User: What surface does this minibinder cover on the universal stress protein from Ornithinimicrobium?

Target: MPRTPVVLLAHVPHRSAAAAFEAAVRQAAFRRARLVIINATKGESLDDPQFAPYDQLRDLVERAREAGVAAEAEQPVGPEIETMILNRARTLPVEIIVLGTRRRSTVGKLFLGSTAQRVLMEAECEVLLVKGRSKGKSSRPTSSIRAGTASRGTL

Starting binder: MNDDDDEYTFMPFYDDGELIAILAINENGDAVLTIYDGDKKYEQEGKYDRKKARELAYKKALEFLAKQ

Reply: It covers the target's strand from E126 to K131, which pairs with the binder's first strand. Nearby lie the target's R26 and a hydrophobic patch of V107, L110, L120 and M121. All structures and effects here come from computed predictions, not measurements.

User: In the first round, the claim is that a variant with D4→E, P12→E and I22→R binds about as well as the start. True or false?

Reply: False; it is predicted to bind far worse, with no reliable placement. Binder P12 originally rests against target E124 and C125, and I22 against target M121. Charges may suit neither spot, but the three substitutions cannot be separated.

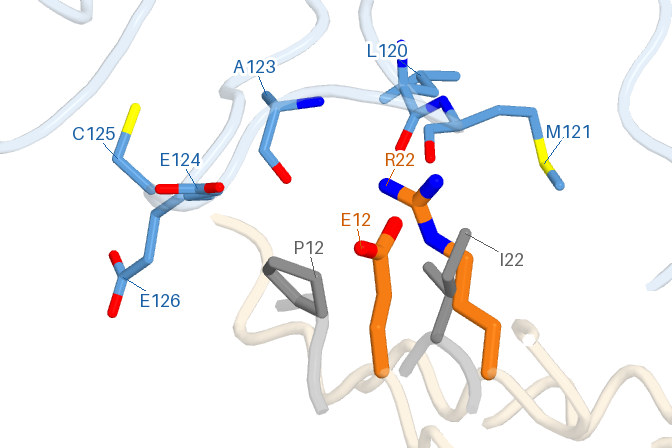
P12→E and I22→R overlaid on the earlier pose near target M121, E124 and C125, with old side chains gray, new ones orange and target residues blue. Throughout, dashed lines are the polar contacts of just the one model drawn; some don't hold up in repeat predictions, and the text doesn't count them.

User: Predict the effect of I22→K alone on complex formation.

Reply: It is predicted to be disfavoured. Lysine trades the contact with target M121 for a hydrogen bond to the target's L120 backbone. The binder moves, its Y36 leaves M121, and its Y14 loses a hydrogen bond to target A123. Covering the methionine with a hydrophobic side chain seems more valuable.

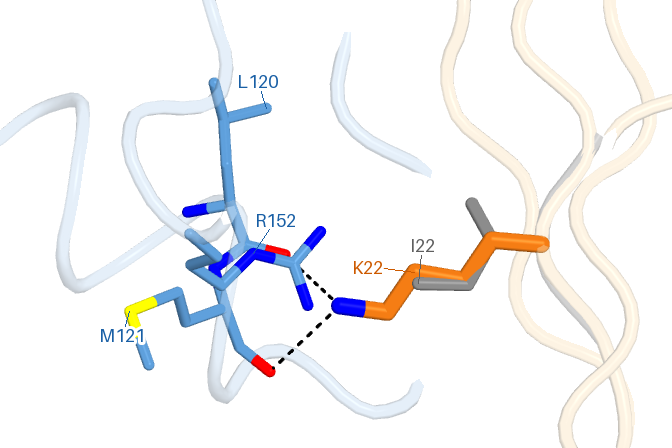
I22→K near target L120 and M121, with the old binder overlaid on the new pose.

User: If we make E7→Q, do we lose affinity?

Reply: Yes, predicted affinity falls. Glutamine is similar in size but neutral, so the salt bridge to target R26 disappears and only glancing contacts remain. Binder D6 also loses its backbone hydrogen bond to target K131, suggesting the charge helps hold the strand in place.

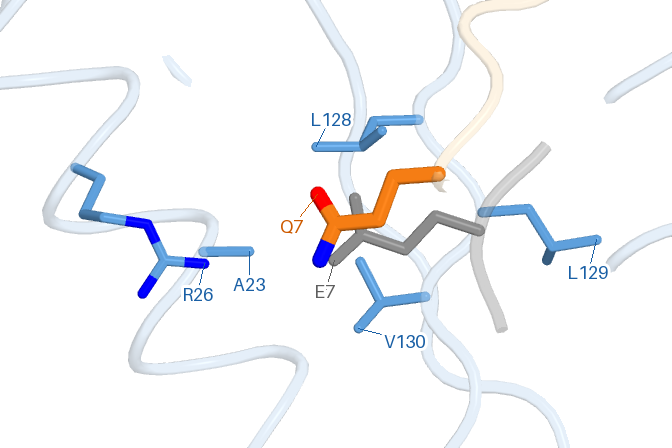
E7→Q beside target R26, L128 and V130.

User: Claim: E7→I, M11→H and E43→L together leave binding about equal. True?

Reply: False; predicted binding is far worse, and no dependable complex emerges. Binder E43 has no lasting target contact and M11 lies against target E126. Isoleucine cannot pair with target R26, a plausible contributor.

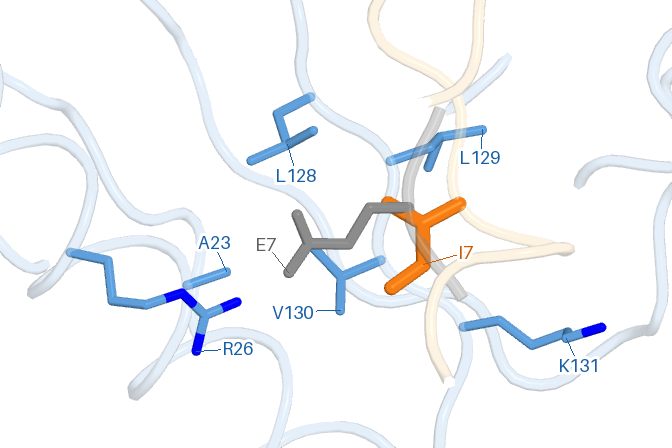
E7→I overlaid on the earlier pose near target R26 and V130.

User: Predict the outcome of D5→V, D6→E and L19→K.

Reply: Complex formation is predicted to be favoured, and this becomes the working design. V5 gains a nonpolar contact with target A19, and E6 keeps the backbone bond to target K131. K19 hydrogen-bonds to the backbone of target M121, a residue the leucine only grazed. Binder Y14 loses its bond to target A123, yet the set comes out ahead, with no single substitution isolated.

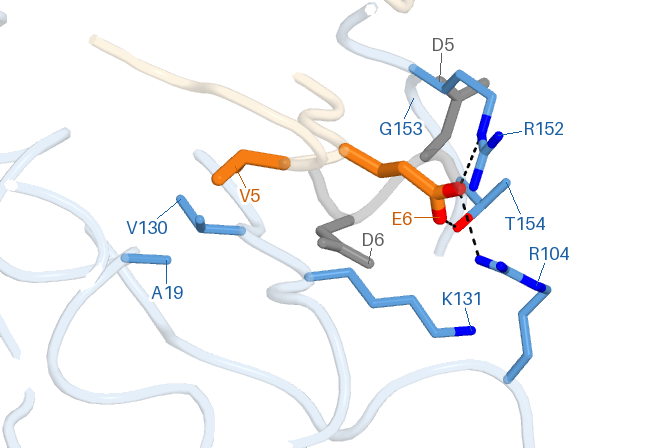
D5→V and D6→E near target A19, R104 and K131.

User: Do D3→A and E6→M cost affinity?

Reply: Yes, it is predicted to fall. A3 gives up faint contacts with the target's tail. M6 keeps the backbone bond and leans on target K131, while binder Y14 leaves target E124. Removing two acids near basic target residues may be the cost.

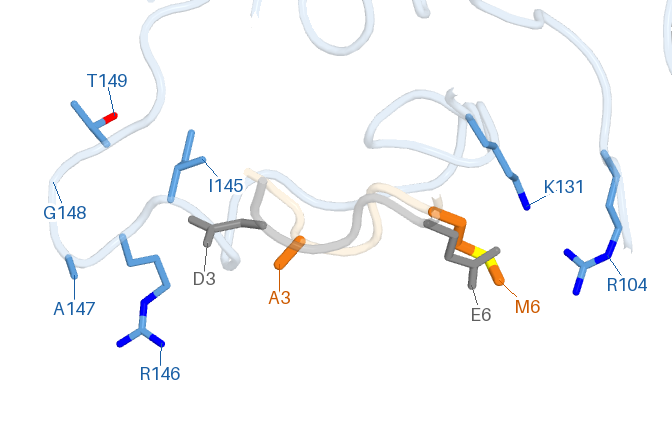
D3→A and E6→M near target R104, K131 and R146.

User: Claim: the E7→G variant matches the working design. True or false?

Reply: False; it is predicted to bind far worse and finds no convincing position. Glycine removes both the salt bridge to target R26 and the contacts with target L128 and V130. Its flexibility may also loosen the strand.

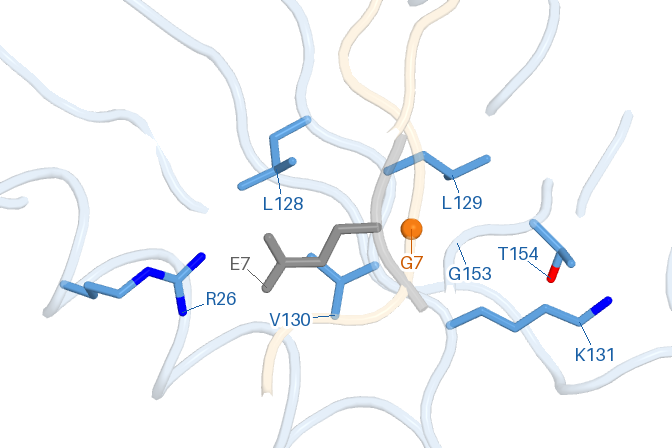
E7→G overlaid on the earlier pose near target R26, L128 and V130.

User: What do you predict for E7→K with M11→K?

Reply: Complex formation is predicted to be strongly disfavoured, with no trustworthy arrangement. K7 would probably repel target R26, and any attraction between K11 and target E126 evidently fails to rescue the pair.

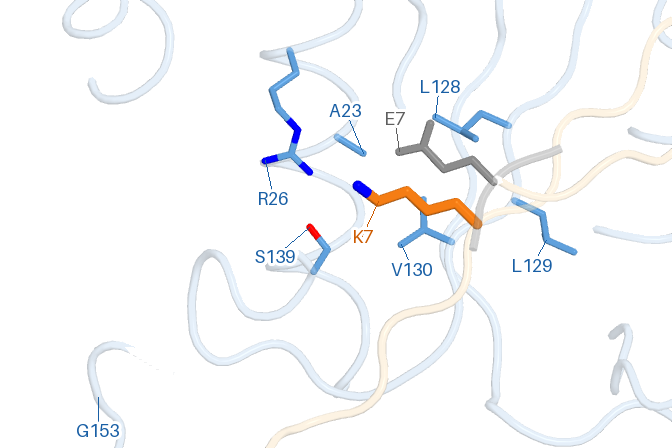
E7→K near target R26, L128 and V130.

User: If we make E7→I, F10→L and E27→R, do we lose affinity?

Reply: Yes, heavily in the prediction, and the binder's placement becomes uncertain. Binder E27 has no regular target contact, but the bridge to target R26 goes and the ring against target L120 and L129 gives way to a smaller side chain. Either could matter.

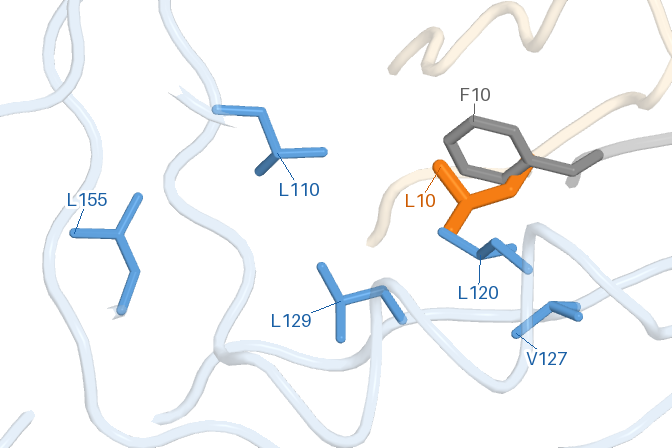
F10→L among target L110, L120 and L129.

User: Claim: M1→V with P12→H binds about equally. True?

Reply: False; predicted binding is far worse. Binder position 1 stays clear of the target. H12 replaces proline's fit against target E124 and C125 with hydrogen bonds to the target backbone at L120 and C125. The binder shifts, its E6 gaining a salt bridge to target K131 and its Y14 leaving E124. Histidine is the likelier cause, perhaps through its bulk.

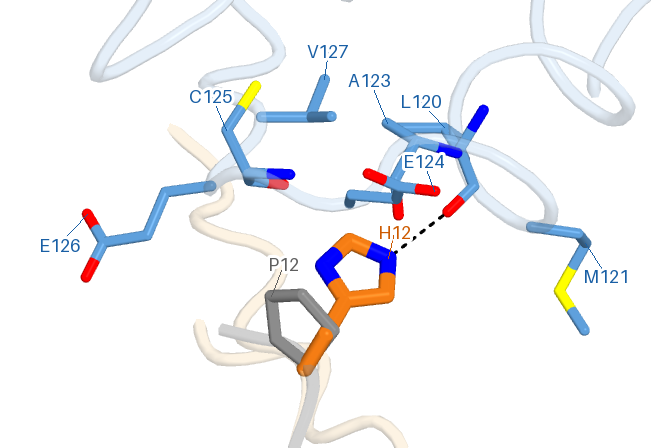
P12→H near target L120, E124 and C125.

User: Predict the outcome of E27→Q with R54→A.

Reply: Complex formation is predicted to be about unaffected, so the working design stays. Binder position 27 has no lasting contact either way. A54 loses the salt bridge to target E126, which therefore appears dispensable.

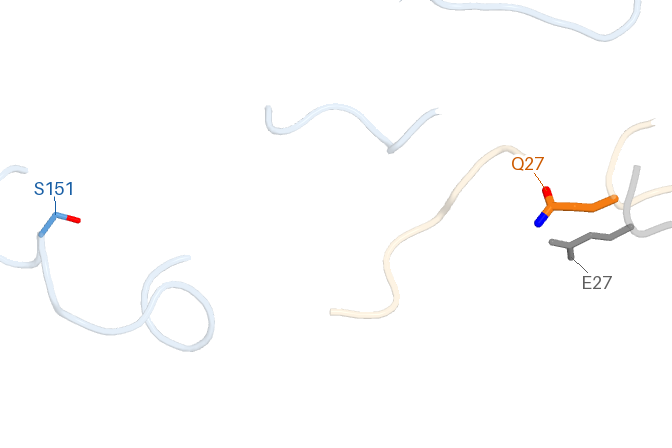
E27→Q with target S151.

User: Do we lose affinity with D3→F, E6→T and F10→M?

Reply: Yes, a large loss is predicted, with no credible binding geometry. Binder D3 only brushes the target's tail, and E6 bonds to target K131 through its backbone. Losing the ring against target L120 and L129 may hurt, though two acids go with it.

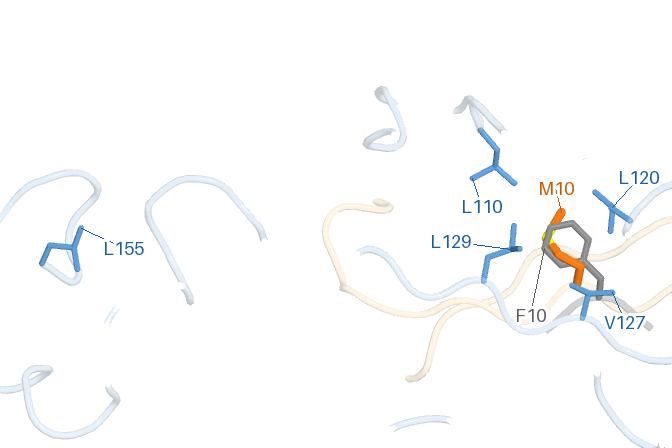
F10→M among target L110, L120 and L129.

User: Claim: K19→R binds about as well as the working design. True or false?

Reply: True, about equally in the prediction, so lysine stays. Arginine keeps the hydrogen bond to the target's M121 backbone and adds others at L120 and A123. These bring no clear gain; either long, basic side chain seems to serve.

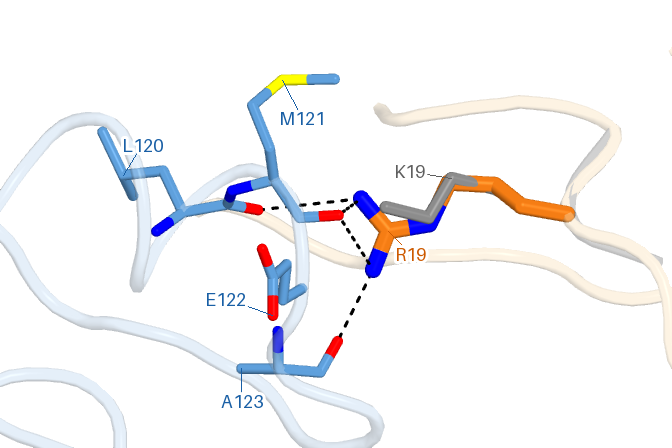
K19→R near target L120, M121 and A123, with the old binder overlaid on the new pose.

User: Predict the outcome of Y8→M with Y14→M.

Reply: Complex formation is predicted to be strongly favoured, making this the working design. M8 keeps the backbone bond to target L129 and now nestles against target T106 and V107. M14 only skims target E124, where tyrosine made firmer contact. A flexible chain fitting the loop at position 8 is the likelier explanation, but neither substitution is tested alone.

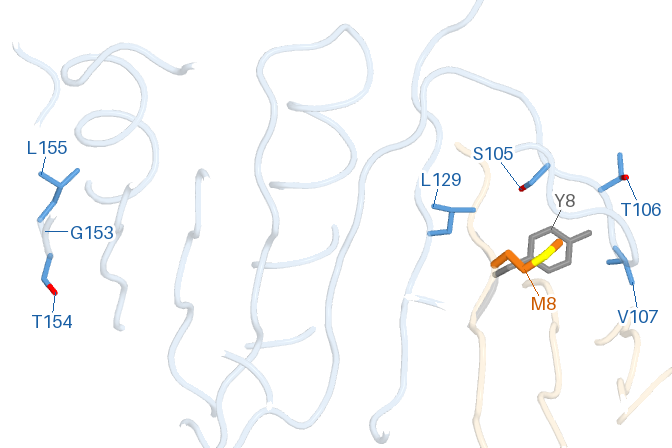
Y8→M beside target T106, V107 and L129.

User: If we make M11→V, do we lose affinity?

Reply: No, we gain it in the prediction, and V11 joins the working design. Both side chains touch target E126. Elsewhere, binder E6 gains contact with target R104 and P12 with E126, although binder R54 nears the like-charged target R31. Valine favours strands and may steady this one.

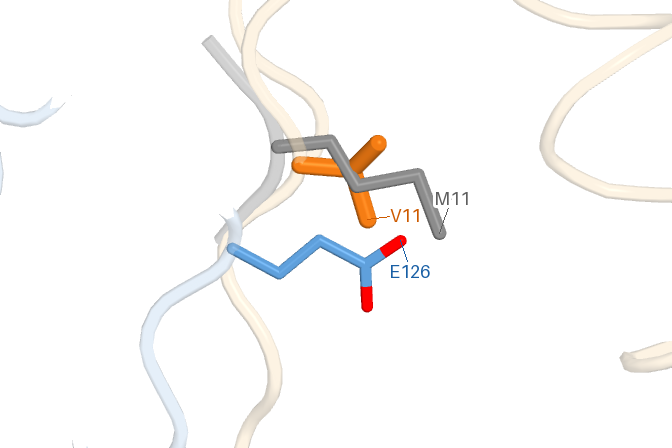
M11→V beside target E126.

User: Claim: D4→Q, V5→L and F10→Y leave binding about equal. True?

Reply: False; predicted binding is worse. Q4 loses the backbone bond that D4 now makes with target R133, L5 leaves target A19, and Y10 loses target L110. Binder M8 also slips off target T106. The blame could lie with any of the three.

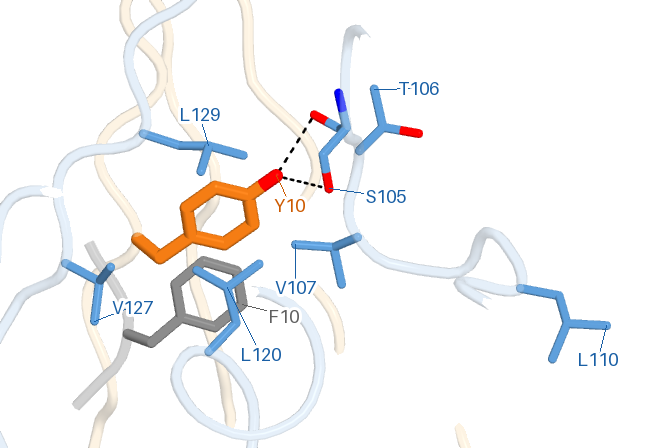
F10→Y among target L110, L120 and L129.

User: Predict the outcome of E7→W.

Reply: Complex formation is predicted to be disfavoured. Tryptophan still covers target L128 and V130 but cannot form the salt bridge to target R26, and binder E6 loses its own bridge to target R104. Bulk apparently does not replace the charge.

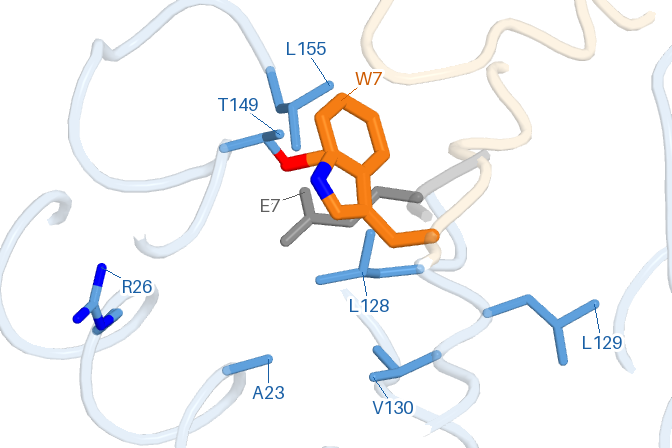
E7→W near target R26, L128 and V130.

User: Does F10→E cost affinity?

Reply: Yes, predicted affinity falls sharply. Glutamate keeps the backbone bond to target V127 and contact with target L120, but loses L110 and L129. Binder M8 gains target L129 while leaving T106. A charge among these leucines is probably costly to bury.

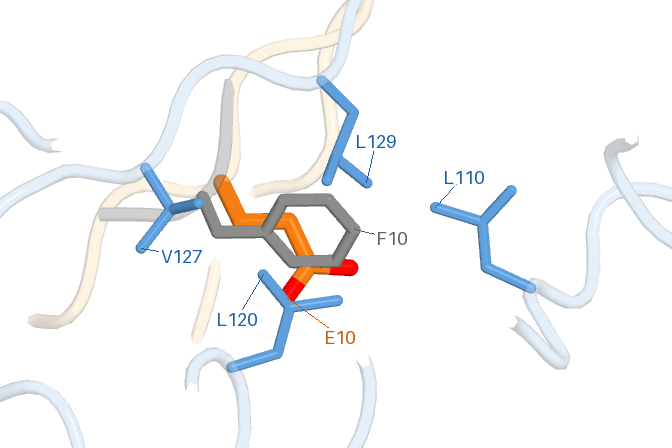
F10→E among target L110, L120 and L129.

User: Which design comes out best overall?

Reply: The one carrying D5→V, D6→E, Y8→M, M11→V, Y14→M and L19→K. It is predicted to bind far better than the start, with a confidently modelled interface.

Final binder: MNDDVEEMTFVPFMDDGEKIAILAINENGDAVLTIYDGDKKYEQEGKYDRKKARELAYKKALEFLAKQ

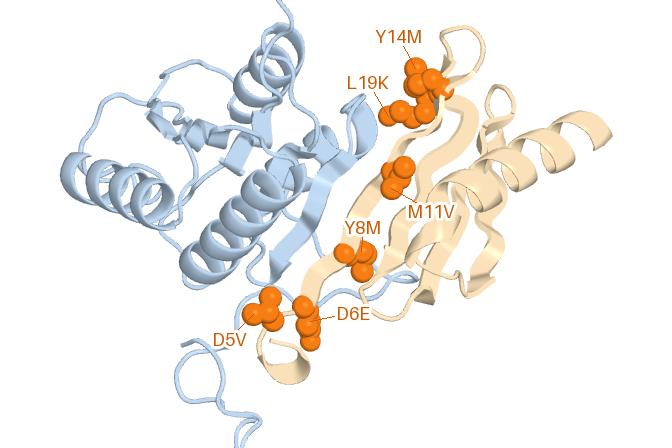
The whole final complex, with the target pale blue, the binder pale orange and side chains that differ from the start as orange spheres.

User: What does this target want from a binder?

Reply: The predictions favour a strand paired with the target's V127, L129 and K131. On the binder, the clearest preferences are glutamate at 7 for target R26, phenylalanine at 10 for the leucine patch, hydrophobic isoleucine at 22 for target M121, and valine over methionine at 11.

Combined substitutions also support methionine at 8 against the target's loop, compact proline at 12, valine at 5, glutamate at 6 near target R104, and a basic residue at 19, where lysine and arginine do about equally well.

The predictions argue against removing the negative charge at 7, putting an acid at 10 or lysine at 22, and assuming that extra hydrogen bonds make up for lost packing.